# Mutations in an antibody Fv against a Bacteroidales protein

The target is a carboxypeptidase-like regulatory domain-containing protein from Bacteroidales.

Target sequence: MKKCLLLLGAVIFLLSGCGTYNYDIFASVSGVITDAADGTPLENVSVTIIPGANSILTGADGKFNFSDLEEGQYTVSVQKSGYQSNRKTITAVSGETVNADITMAIIPTN

Starting Fv, with heavy chain (HC) and light chain (LC) each numbered sequentially: VH: QVQLVESGGGSVQPGRSLRLSCEASGFTFSSSTMHWVRQPPGKGLEWVSSIRQGGGITAYADSVKGRFTISRDNARNSLYLQMNSLRLEDTAFYYCAKEPDYTGRYPPYKGYWGQGTLVTVSS VL: QSVLTQPPSASGTPGQRVTISCSGSSSNIDGSPVYWYQQLPGTAPKLLIYRNSKRPSGVPDRFSGSRSGTSASLAISGLRSEDEADYYCAAYDLSGTIKLVFGTGTKVTVL

Predicted starting complex, target first:
Amino acid sequence: MKKCLLLLGAVIFLLSGCGTYNYDIFASVSGVITDAADGTPLENVSVTIIPGANSILTGADGKFNFSDLEEGQYTVSVQKSGYQSNRKTITAVSGETVNADITMAIIPTN
Amino acid sequence: QVQLVESGGGSVQPGRSLRLSCEASGFTFSSSTMHWVRQPPGKGLEWVSSIRQGGGITAYADSVKGRFTISRDNARNSLYLQMNSLRLEDTAFYYCAKEPDYTGRYPPYKGYWGQGTLVTVSS
Amino acid sequence: QSVLTQPPSASGTPGQRVTISCSGSSSNIDGSPVYWYQQLPGTAPKLLIYRNSKRPSGVPDRFSGSRSGTSASLAISGLRSEDEADYYCAAYDLSGTIKLVFGTGTKVTVL
Repeated sequence: MKKCLLLLGAVIFLLSGCGTYNYDIFASVSGVITDAADGTPLENVSVTIIPGANSILTGADGKFNFSDLEEGQYTVSVQKSGYQSNRKTITAVSGETVNADITMAIIPTN
Repeated sequence: QVQLVESGGGSVQPGRSLRLSCEASGFTFSSSTMHWVRQPPGKGLEWVSSIRQGGGITAYADSVKGRFTISRDNARNSLYLQMNSLRLEDTAFYYCAKEPDYTGRYPPYKGYWGQGTLVTVSS
Repeated sequence: QSVLTQPPSASGTPGQRVTISCSGSSSNIDGSPVYWYQQLPGTAPKLLIYRNSKRPSGVPDRFSGSRSGTSASLAISGLRSEDEADYYCAAYDLSGTIKLVFGTGTKVTVL
């Protein structure tokens, strides 16, 4: 599908740019980090997306979002003190938000 | 066009400190993850440190952790590496490198490196 | 800290195909995209391959990359004298704090 809205808006007014109009080539990855045992959202989880190496820390809702991505394969890696690290590989698709929900288990103590 | 220019290299004795700088232009520095990578003369590439766009998340190679500090000044488009307690094995060319862009925005910029600055640690 | 293993050297005559292996582990190549860098003598490294097999604009299609399991490979078809350089693979290590890891490097000689 042509990314340019020139027929639609191009003409005129929207010279604001045939090339700046529609960003259907952008992808997003989002999800929620939860405790594997009770399903509650986890705060202060370091969520890193590879490639790009961008990271964020989750708030109380356990949510994260990476936007403005080129389509392709990504790995989301999660780390939190006291928890086993985890990761999930997904394929981001232009114009869509792909889910990368991840659970984390507490490091066992014996 | 993307440019990365390192400076601050030189010769020092073991145990001393140096501060490297990297001046960036031609891209949105504040939105990019940046790296320091070193190369001892005649040897391979070794990652040293990385810093996210906000400056709050950093990572270090085990060989430099506790001695080196990466930082950035987004207002000045500058990346820094403070190197304390320098050792003979820290002798290397030090490169400033930009993480490749993985944004869907056009035009995509793919990773860039500076030309390096030489740090020599010798008695 | 982990390292990716490459042969120290490879060689060929003009027109030949040269391949360079990059051996890693489940903590890096298995979960990370693989990058390849070319370093011509006296210059900074230049990105040659990203996302295992993709070429940035300006990189000739005689350079190709692949990944299988914990290993990656760079192939140079139609070897030319200007391909004489050092080649490094790279990937992220995902076993803890995310770290970048380079291969040991391969010197390619054109005979």

Every structure and every effect on binding described here comes from computation rather than experiment.

1. With glutamate in place of HC Arg105, binding is predicted to go down. The arginine, in CDR-H3, lies against target Phe26 and forms a salt bridge with target Asp68. Glutamate keeps neither interaction and finds no lasting partner, presumably because it is shorter and brings a negative charge toward another carboxylate. The starting Fv remains the working design.

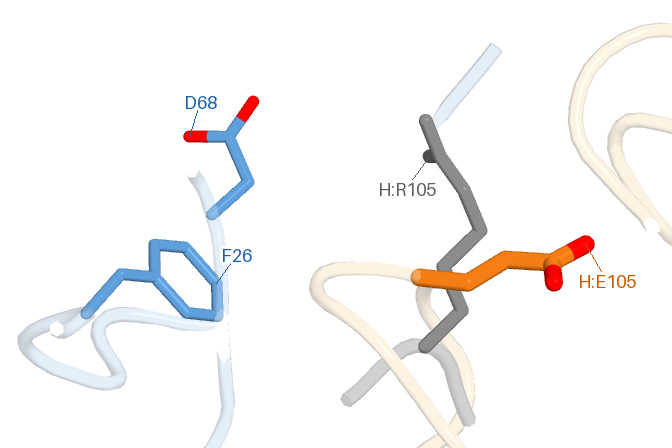
Glutamate in place of HC Arg105 near target Phe26 and Asp68, with the old side chain gray, the new one orange and target residues blue. Throughout, dashed lines are the polar contacts of just the one model drawn; a bond that most other predictions lack is treated as absent in the text.

2. The candidate with phenylalanine in place of LC Ile98 has a predicted affinity far below that of the working design. The isoleucine, in CDR-L3, rests on Thr48 in a target strand. With phenylalanine the complex cannot be modelled reliably, so there are no new contacts to inspect. A larger, rigid ring may suit this spot poorly, and isoleucine stays.

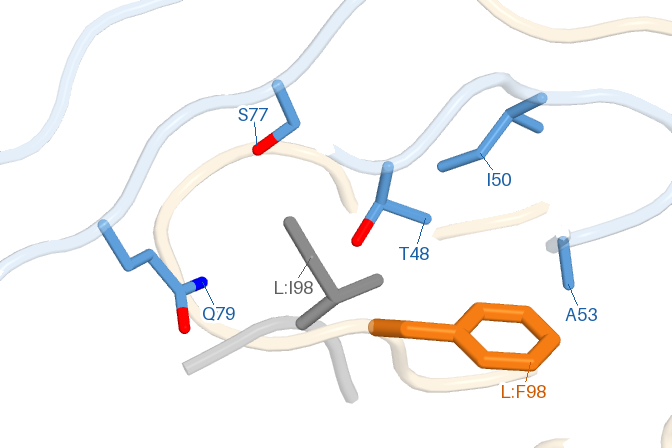
Phenylalanine in place of LC Ile98, with target Thr48, Ile50, Ser77 and Gln79.

3. With isoleucine in place of LC Thr97, the candidate and the working design are predicted to bind about equally. Either side chain at this CDR-L3 position only grazes target Gln79, so exchanging a hydroxyl for more hydrocarbon probably matters little. The neighbouring LC Ile98 picks up target Ser77 without evident benefit, and the mutation is not kept.

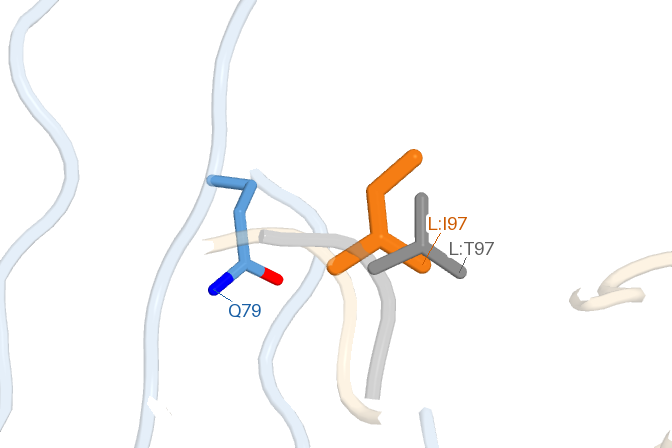
Isoleucine in place of LC Thr97, beside target Gln79.

4. Set against the working design, the candidate with aspartates in place of both HC Thr33 and HC Arg52 is a far weaker binder in the prediction. Beforehand, the CDR-H1 threonine skims target Gly52, Ala53 and Asn54, while the CDR-H2 arginine leans on target Ser55. The double mutant has no dependable binding geometry. Two carboxylates may be costly to desolvate against this uncharged stretch, though their effects cannot be separated. Both are dropped.

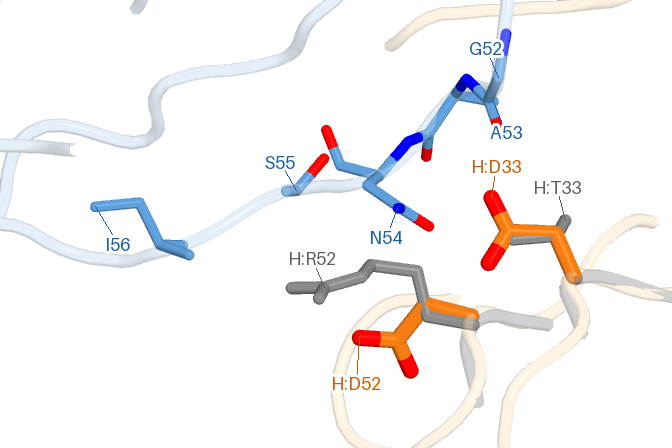
Aspartates in place of HC Thr33 and HC Arg52, superimposed on the earlier design's pose beside target Gly52 through Ile56.

5. Once proline is in place of HC Gly104, binding is expected to increase. The glycine, in CDR-H3, makes a main-chain hydrogen bond with the backbone of target Asp68. Proline has no amide hydrogen and gives up that bond, but its ring settles against target Ile25, Phe26, Leu69 and Glu70, and HC Tyr102 gains packing against target Glu70. The added nonpolar contact, perhaps helped by a stiffer loop, seems to outweigh the lost bond. This candidate becomes the working design.

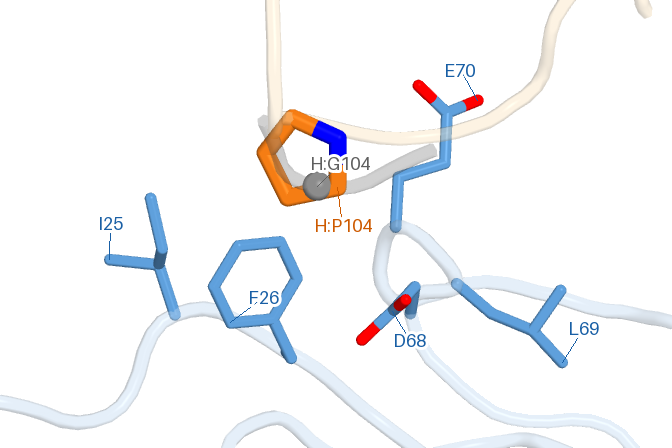
Proline in place of HC Gly104, with target Ile25, Phe26, Asp68, Leu69 and Glu70.

6. If glycine goes in place of HC Ser31 and aspartate in place of LC Asn28, predicted binding goes up. In CDR-H1, a glancing contact with target Asn54 becomes one with target Ala53, and in CDR-L1 neither asparagine nor aspartate holds the target steadily. The larger shifts lie elsewhere. HC Arg52 reaches target Thr48 and moves its hydrogen bond from the backbone of target Ala53 to that of Gly52, while LC Leu94 meets target Thr75. Meanwhile, HC Pro104 loses target Leu69 and LC Ser26 loses its bond to target Arg87. These exchanges do not clearly explain the gain, and neither mutation can be credited alone. Both are carried forward.

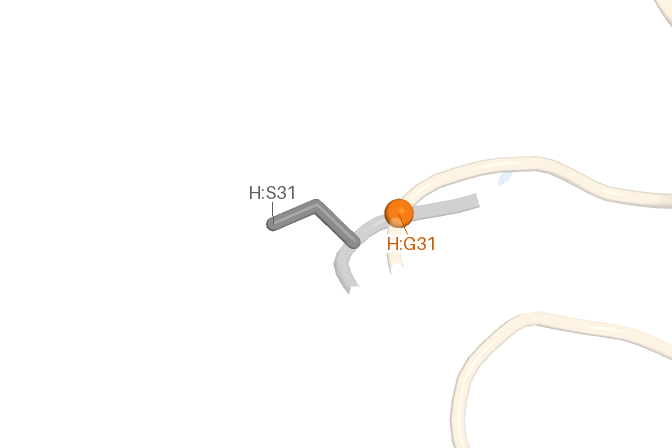
Glycine in place of HC Ser31, with no target residue near enough to draw.

7. With tryptophan in place of LC Tyr35, computed affinity rises above that of the working design. The tyrosine, in CDR-L1, scarcely reaches target Pro51, whereas the larger indole sits against it. Aromatic faces pair well with proline rings, which plausibly accounts for the gain. HC Arg52 also shifts, leaving target Thr48 and Gly52 to lie on target Ala53 and hydrogen-bond to its backbone and to target Ser55. The tryptophan joins the working design.

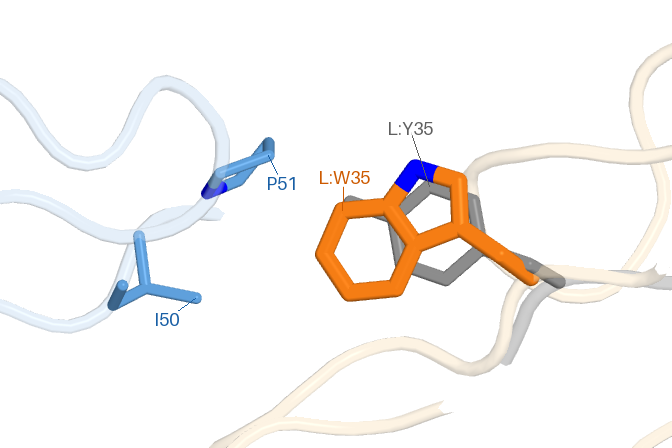
Tryptophan in place of LC Tyr35, with target Ile50 and Pro51.

8. With glutamine in place of LC Gly31, the candidate is modelled to bind far more weakly than the working design. This CDR-L1 position keeps its backbone hydrogen bond to target Thr75, and the new amide adds one to target Thr89. LC Leu94 and LC Ile98 gain contacts too. Across the interface, however, HC Ile57 leaves target Ser55 and Leu57, and HC Tyr102 loses its packing against target Glu70. Making room for a side chain here may shift the Fv at the heavy chain's expense, so glycine stays.

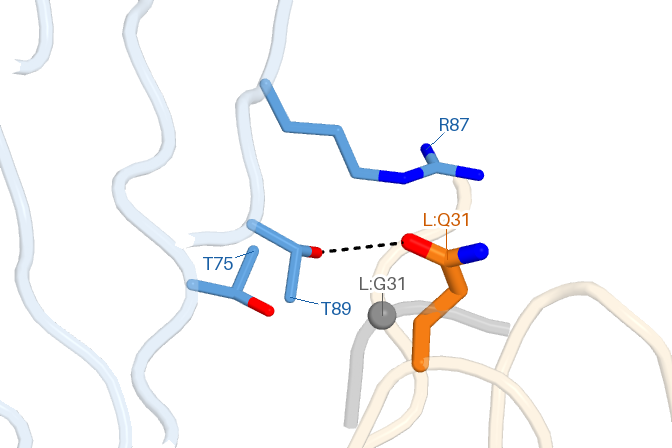
Glutamine in place of LC Gly31, with target Thr75, Arg87 and Thr89.

9. The candidate with arginine in place of HC Thr103, compared with the working design, is predicted to be a much weaker binder. The threonine, in CDR-H3, hydrogen-bonds to the backbone of target Asp68, while arginine merely lies against that residue and forms no salt bridge. HC Arg52, Ile57 and Glu99 lose packing with target Ala53, Leu57 and Gly52, respectively. New light-chain contacts, including a salt bridge from LC Lys54 to target Glu70, do not compensate. The short threonine probably helps seat the loop, and it is retained.

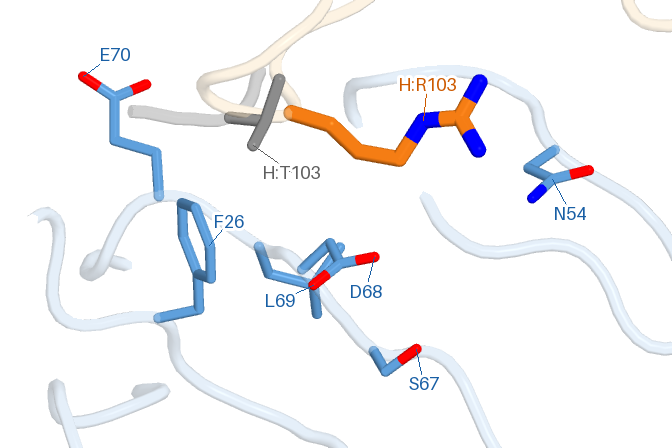
Arginine in place of HC Thr103, with target Phe26, Asn54 and Ser67 through Glu70.

10. Once histidine is in place of HC Glu99 and valine in place of HC Arg105, binding is expected to fall sharply. In the working design these CDR-H3 residues serve different patches: the glutamate contacts target Gly52 and Ala53, and the arginine engages target Phe26 and Asp68. The candidate cannot be placed on the target with confidence. Valine could not keep the salt bridge, which may be part of the cost, but the histidine's share is unknown. Neither is adopted.

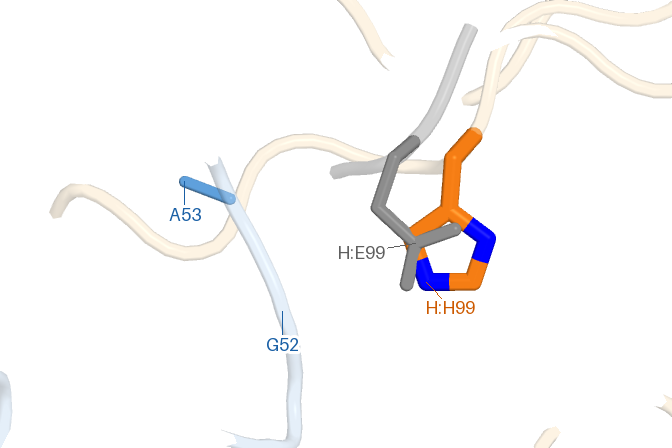
Histidine in place of HC Glu99, with target Gly52 and Ala53.

11. If proline is put in place of LC Tyr92, predicted binding goes down steeply. The tyrosine, in CDR-L3, covers target Ile50, and the proline candidate yields no trustworthy model of the complex. Proline removes the aromatic surface and also constrains the backbone, and either could be responsible. The working design keeps its tyrosine.

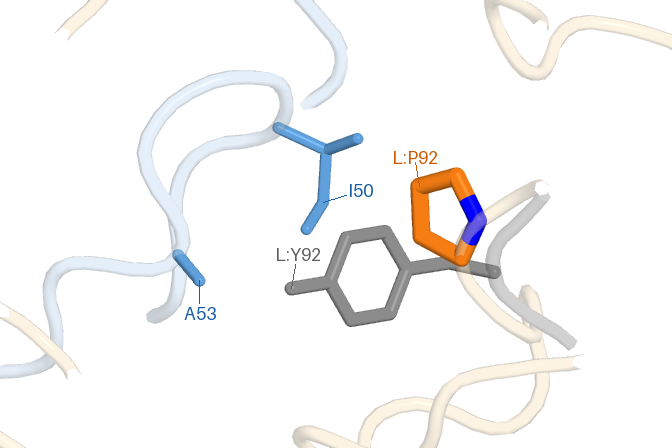
Proline in place of LC Tyr92, overlaid on the earlier design's pose with target Ile50 and Ala53.

12. With asparagine in place of HC Pro104, modelled affinity sinks below that of the working design. In the current model, proline touches target Ile25, Phe26, Leu69 and Glu70. Asparagine restores the main-chain bond to target Asp68 but loses Ile25 and Leu69. Next door, HC Thr103 trades its own hydrogen bond to target Asp68 for simple contact, and HC Tyr102 and HC Ile57 each lose some packing. The recovered bond appears to be a poor exchange for the fit of the ring, and proline stays.

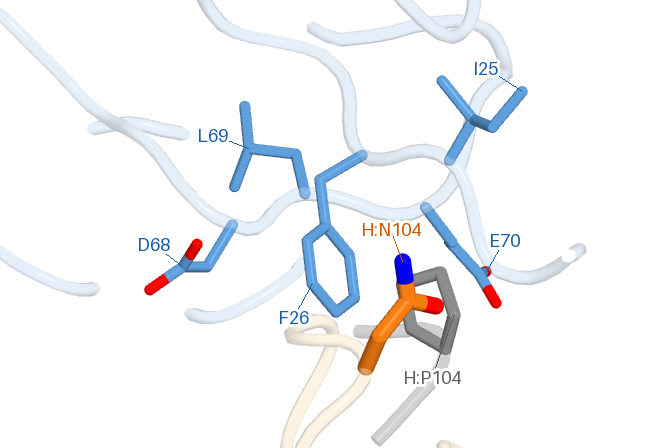
Asparagine in place of HC Pro104, with target Ile25, Phe26 and Asp68 through Glu70.

13. With phenylalanine in place of LC Ile98 on the current background, the candidate is computed to bind far less tightly than the working design. Isoleucine contacts target Thr48 and Gln79; the ring keeps Thr48 and exchanges Gln79 for target Ile50 and Ser77. HC Thr33 and HC Arg52 both move their hydrogen bonds from the backbone of target Ala53 to that of Gly52, and the arginine loses its bond to target Ser55. Since phenylalanine fares badly on both backgrounds, its bulk may disturb how the Fv sits. It is set aside again.

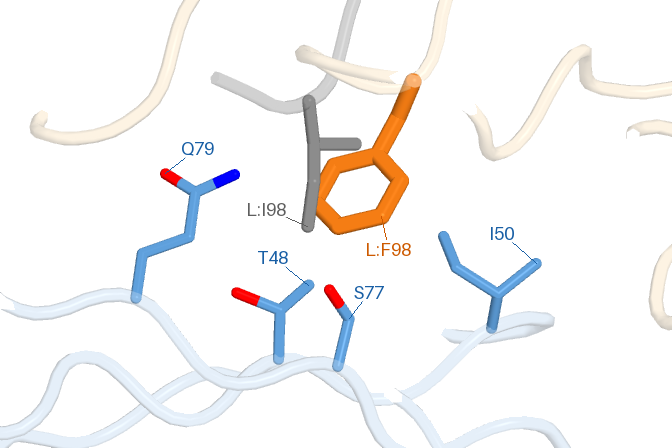
Phenylalanine in place of LC Ile98, beside target Thr48, Ile50, Ser77 and Gln79.

14. The candidate with alanine in place of HC Gly31, set against the working design, is a roughly equivalent binder by prediction. Glycine here only brushes target Asn54, and alanine makes no persistent contact. LC Pro33 loses touch with target Ile50 at no apparent cost. This peripheral CDR-H1 position seems to tolerate a methyl group, but the working design is left unchanged.

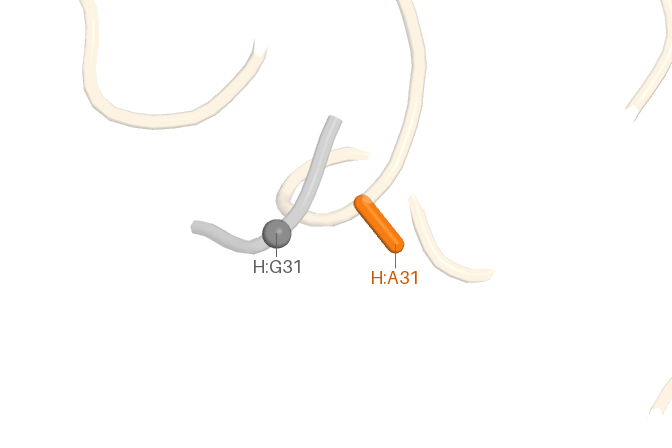
Alanine in place of HC Gly31, with no target residue close enough to show.

15. Once isoleucine is in place of HC Pro104, binding is expected to decrease. Isoleucine keeps target Ile25, Phe26 and Glu70 and makes the main-chain bond to target Asp68, but misses Leu69. As with asparagine, HC Thr103 loses its hydrogen bond and HC Tyr102 its packing against target Glu70; here HC Arg105 also leaves target Phe26. Hydrophobicity alone therefore seems insufficient. Proline probably shapes the loop in a way that positions its neighbours, and it is kept.

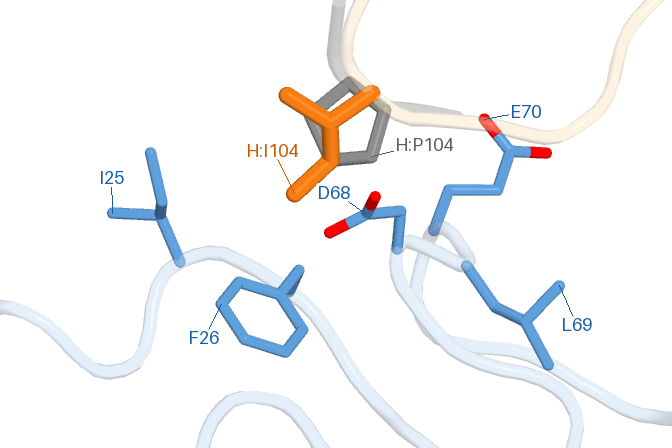
Isoleucine in place of HC Pro104, with target Ile25, Phe26 and Asp68 through Glu70.

16. If proline goes in place of HC Glu99, binding is predicted to drop a long way. The glutamate, near the start of CDR-H3, rests against target Gly52 and Ala53. No reliable complex emerges for the candidate, so contacts cannot settle the cause. Glutamate's fit may matter, which would agree with the histidine-containing double mutant, and proline may also distort the base of the loop. The mutation is discarded.

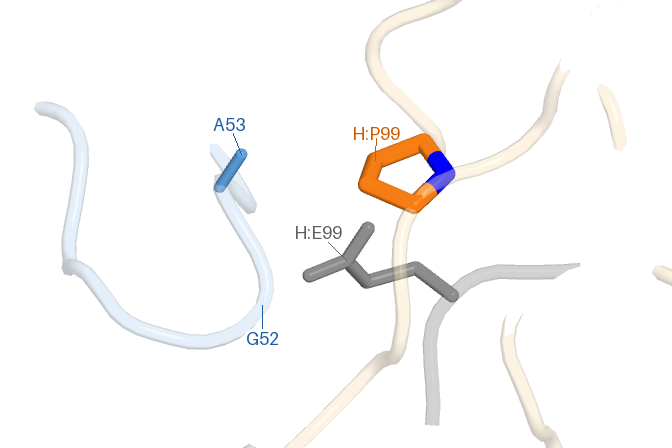
Proline in place of HC Glu99, with target Gly52 and Ala53.

The best design overall is candidate 7, predicted to bind far better than the starting Fv. It carries glycine in place of HC Ser31, proline in place of HC Gly104, aspartate in place of LC Asn28 and tryptophan in place of LC Tyr35, and its interface is modelled with confidence.

Final sequence: VH: QVQLVESGGGSVQPGRSLRLSCEASGFTFSGSTMHWVRQPPGKGLEWVSSIRQGGGITAYADSVKGRFTISRDNARNSLYLQMNSLRLEDTAFYYCAKEPDYTPRYPPYKGYWGQGTLVTVSS VL: QSVLTQPPSASGTPGQRVTISCSGSSSDIDGSPVWWYQQLPGTAPKLLIYRNSKRPSGVPDRFSGSRSGTSASLAISGLRSEDEADYYCAAYDLSGTIKLVFGTGTKVTVL

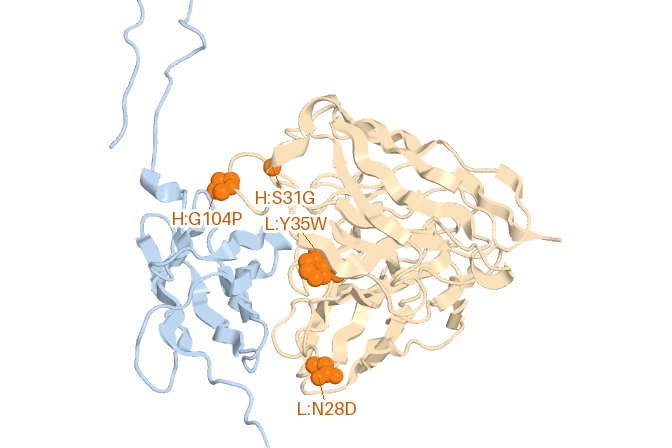
The final complex, with the target pale blue, the binder pale orange and side chains that differ from the start as orange spheres.

The predictions favor a binder that fits closely around two patches of this target. At target Ile50 through Ser55, they favor rings on the nonpolar side, with LC Trp35 on Pro51, LC Tyr92 on Ile50 and LC Pro33 spanning both. HC Thr33, Arg52 and Glu99 meet the rest of that stretch, the first two through hydrogen bonds as well as packing. At target Ile25, Phe26 and Asp68 through Glu70, they favor a short hydrogen-bonding side chain at HC 103, proline at HC 104 and a long, positive arginine at HC 105. HC Tyr102 and LC Arg51 link the patches, each engaging both target Pro51 and Glu70.

Along the neighbouring target strands, the predictions prefer glycine to glutamine at LC 31 and isoleucine to phenylalanine at LC 98, while HC 31 and LC 97 tolerate modest changes. They disfavor an acid at HC 105, paired acids at HC 33 and 52, arginine at HC 103, and proline at HC 99 or LC 92. A larger side chain appears to help when it closes a gap, as at LC 35, but a new local contact can be a poor bargain if it unsettles the rest of the interface.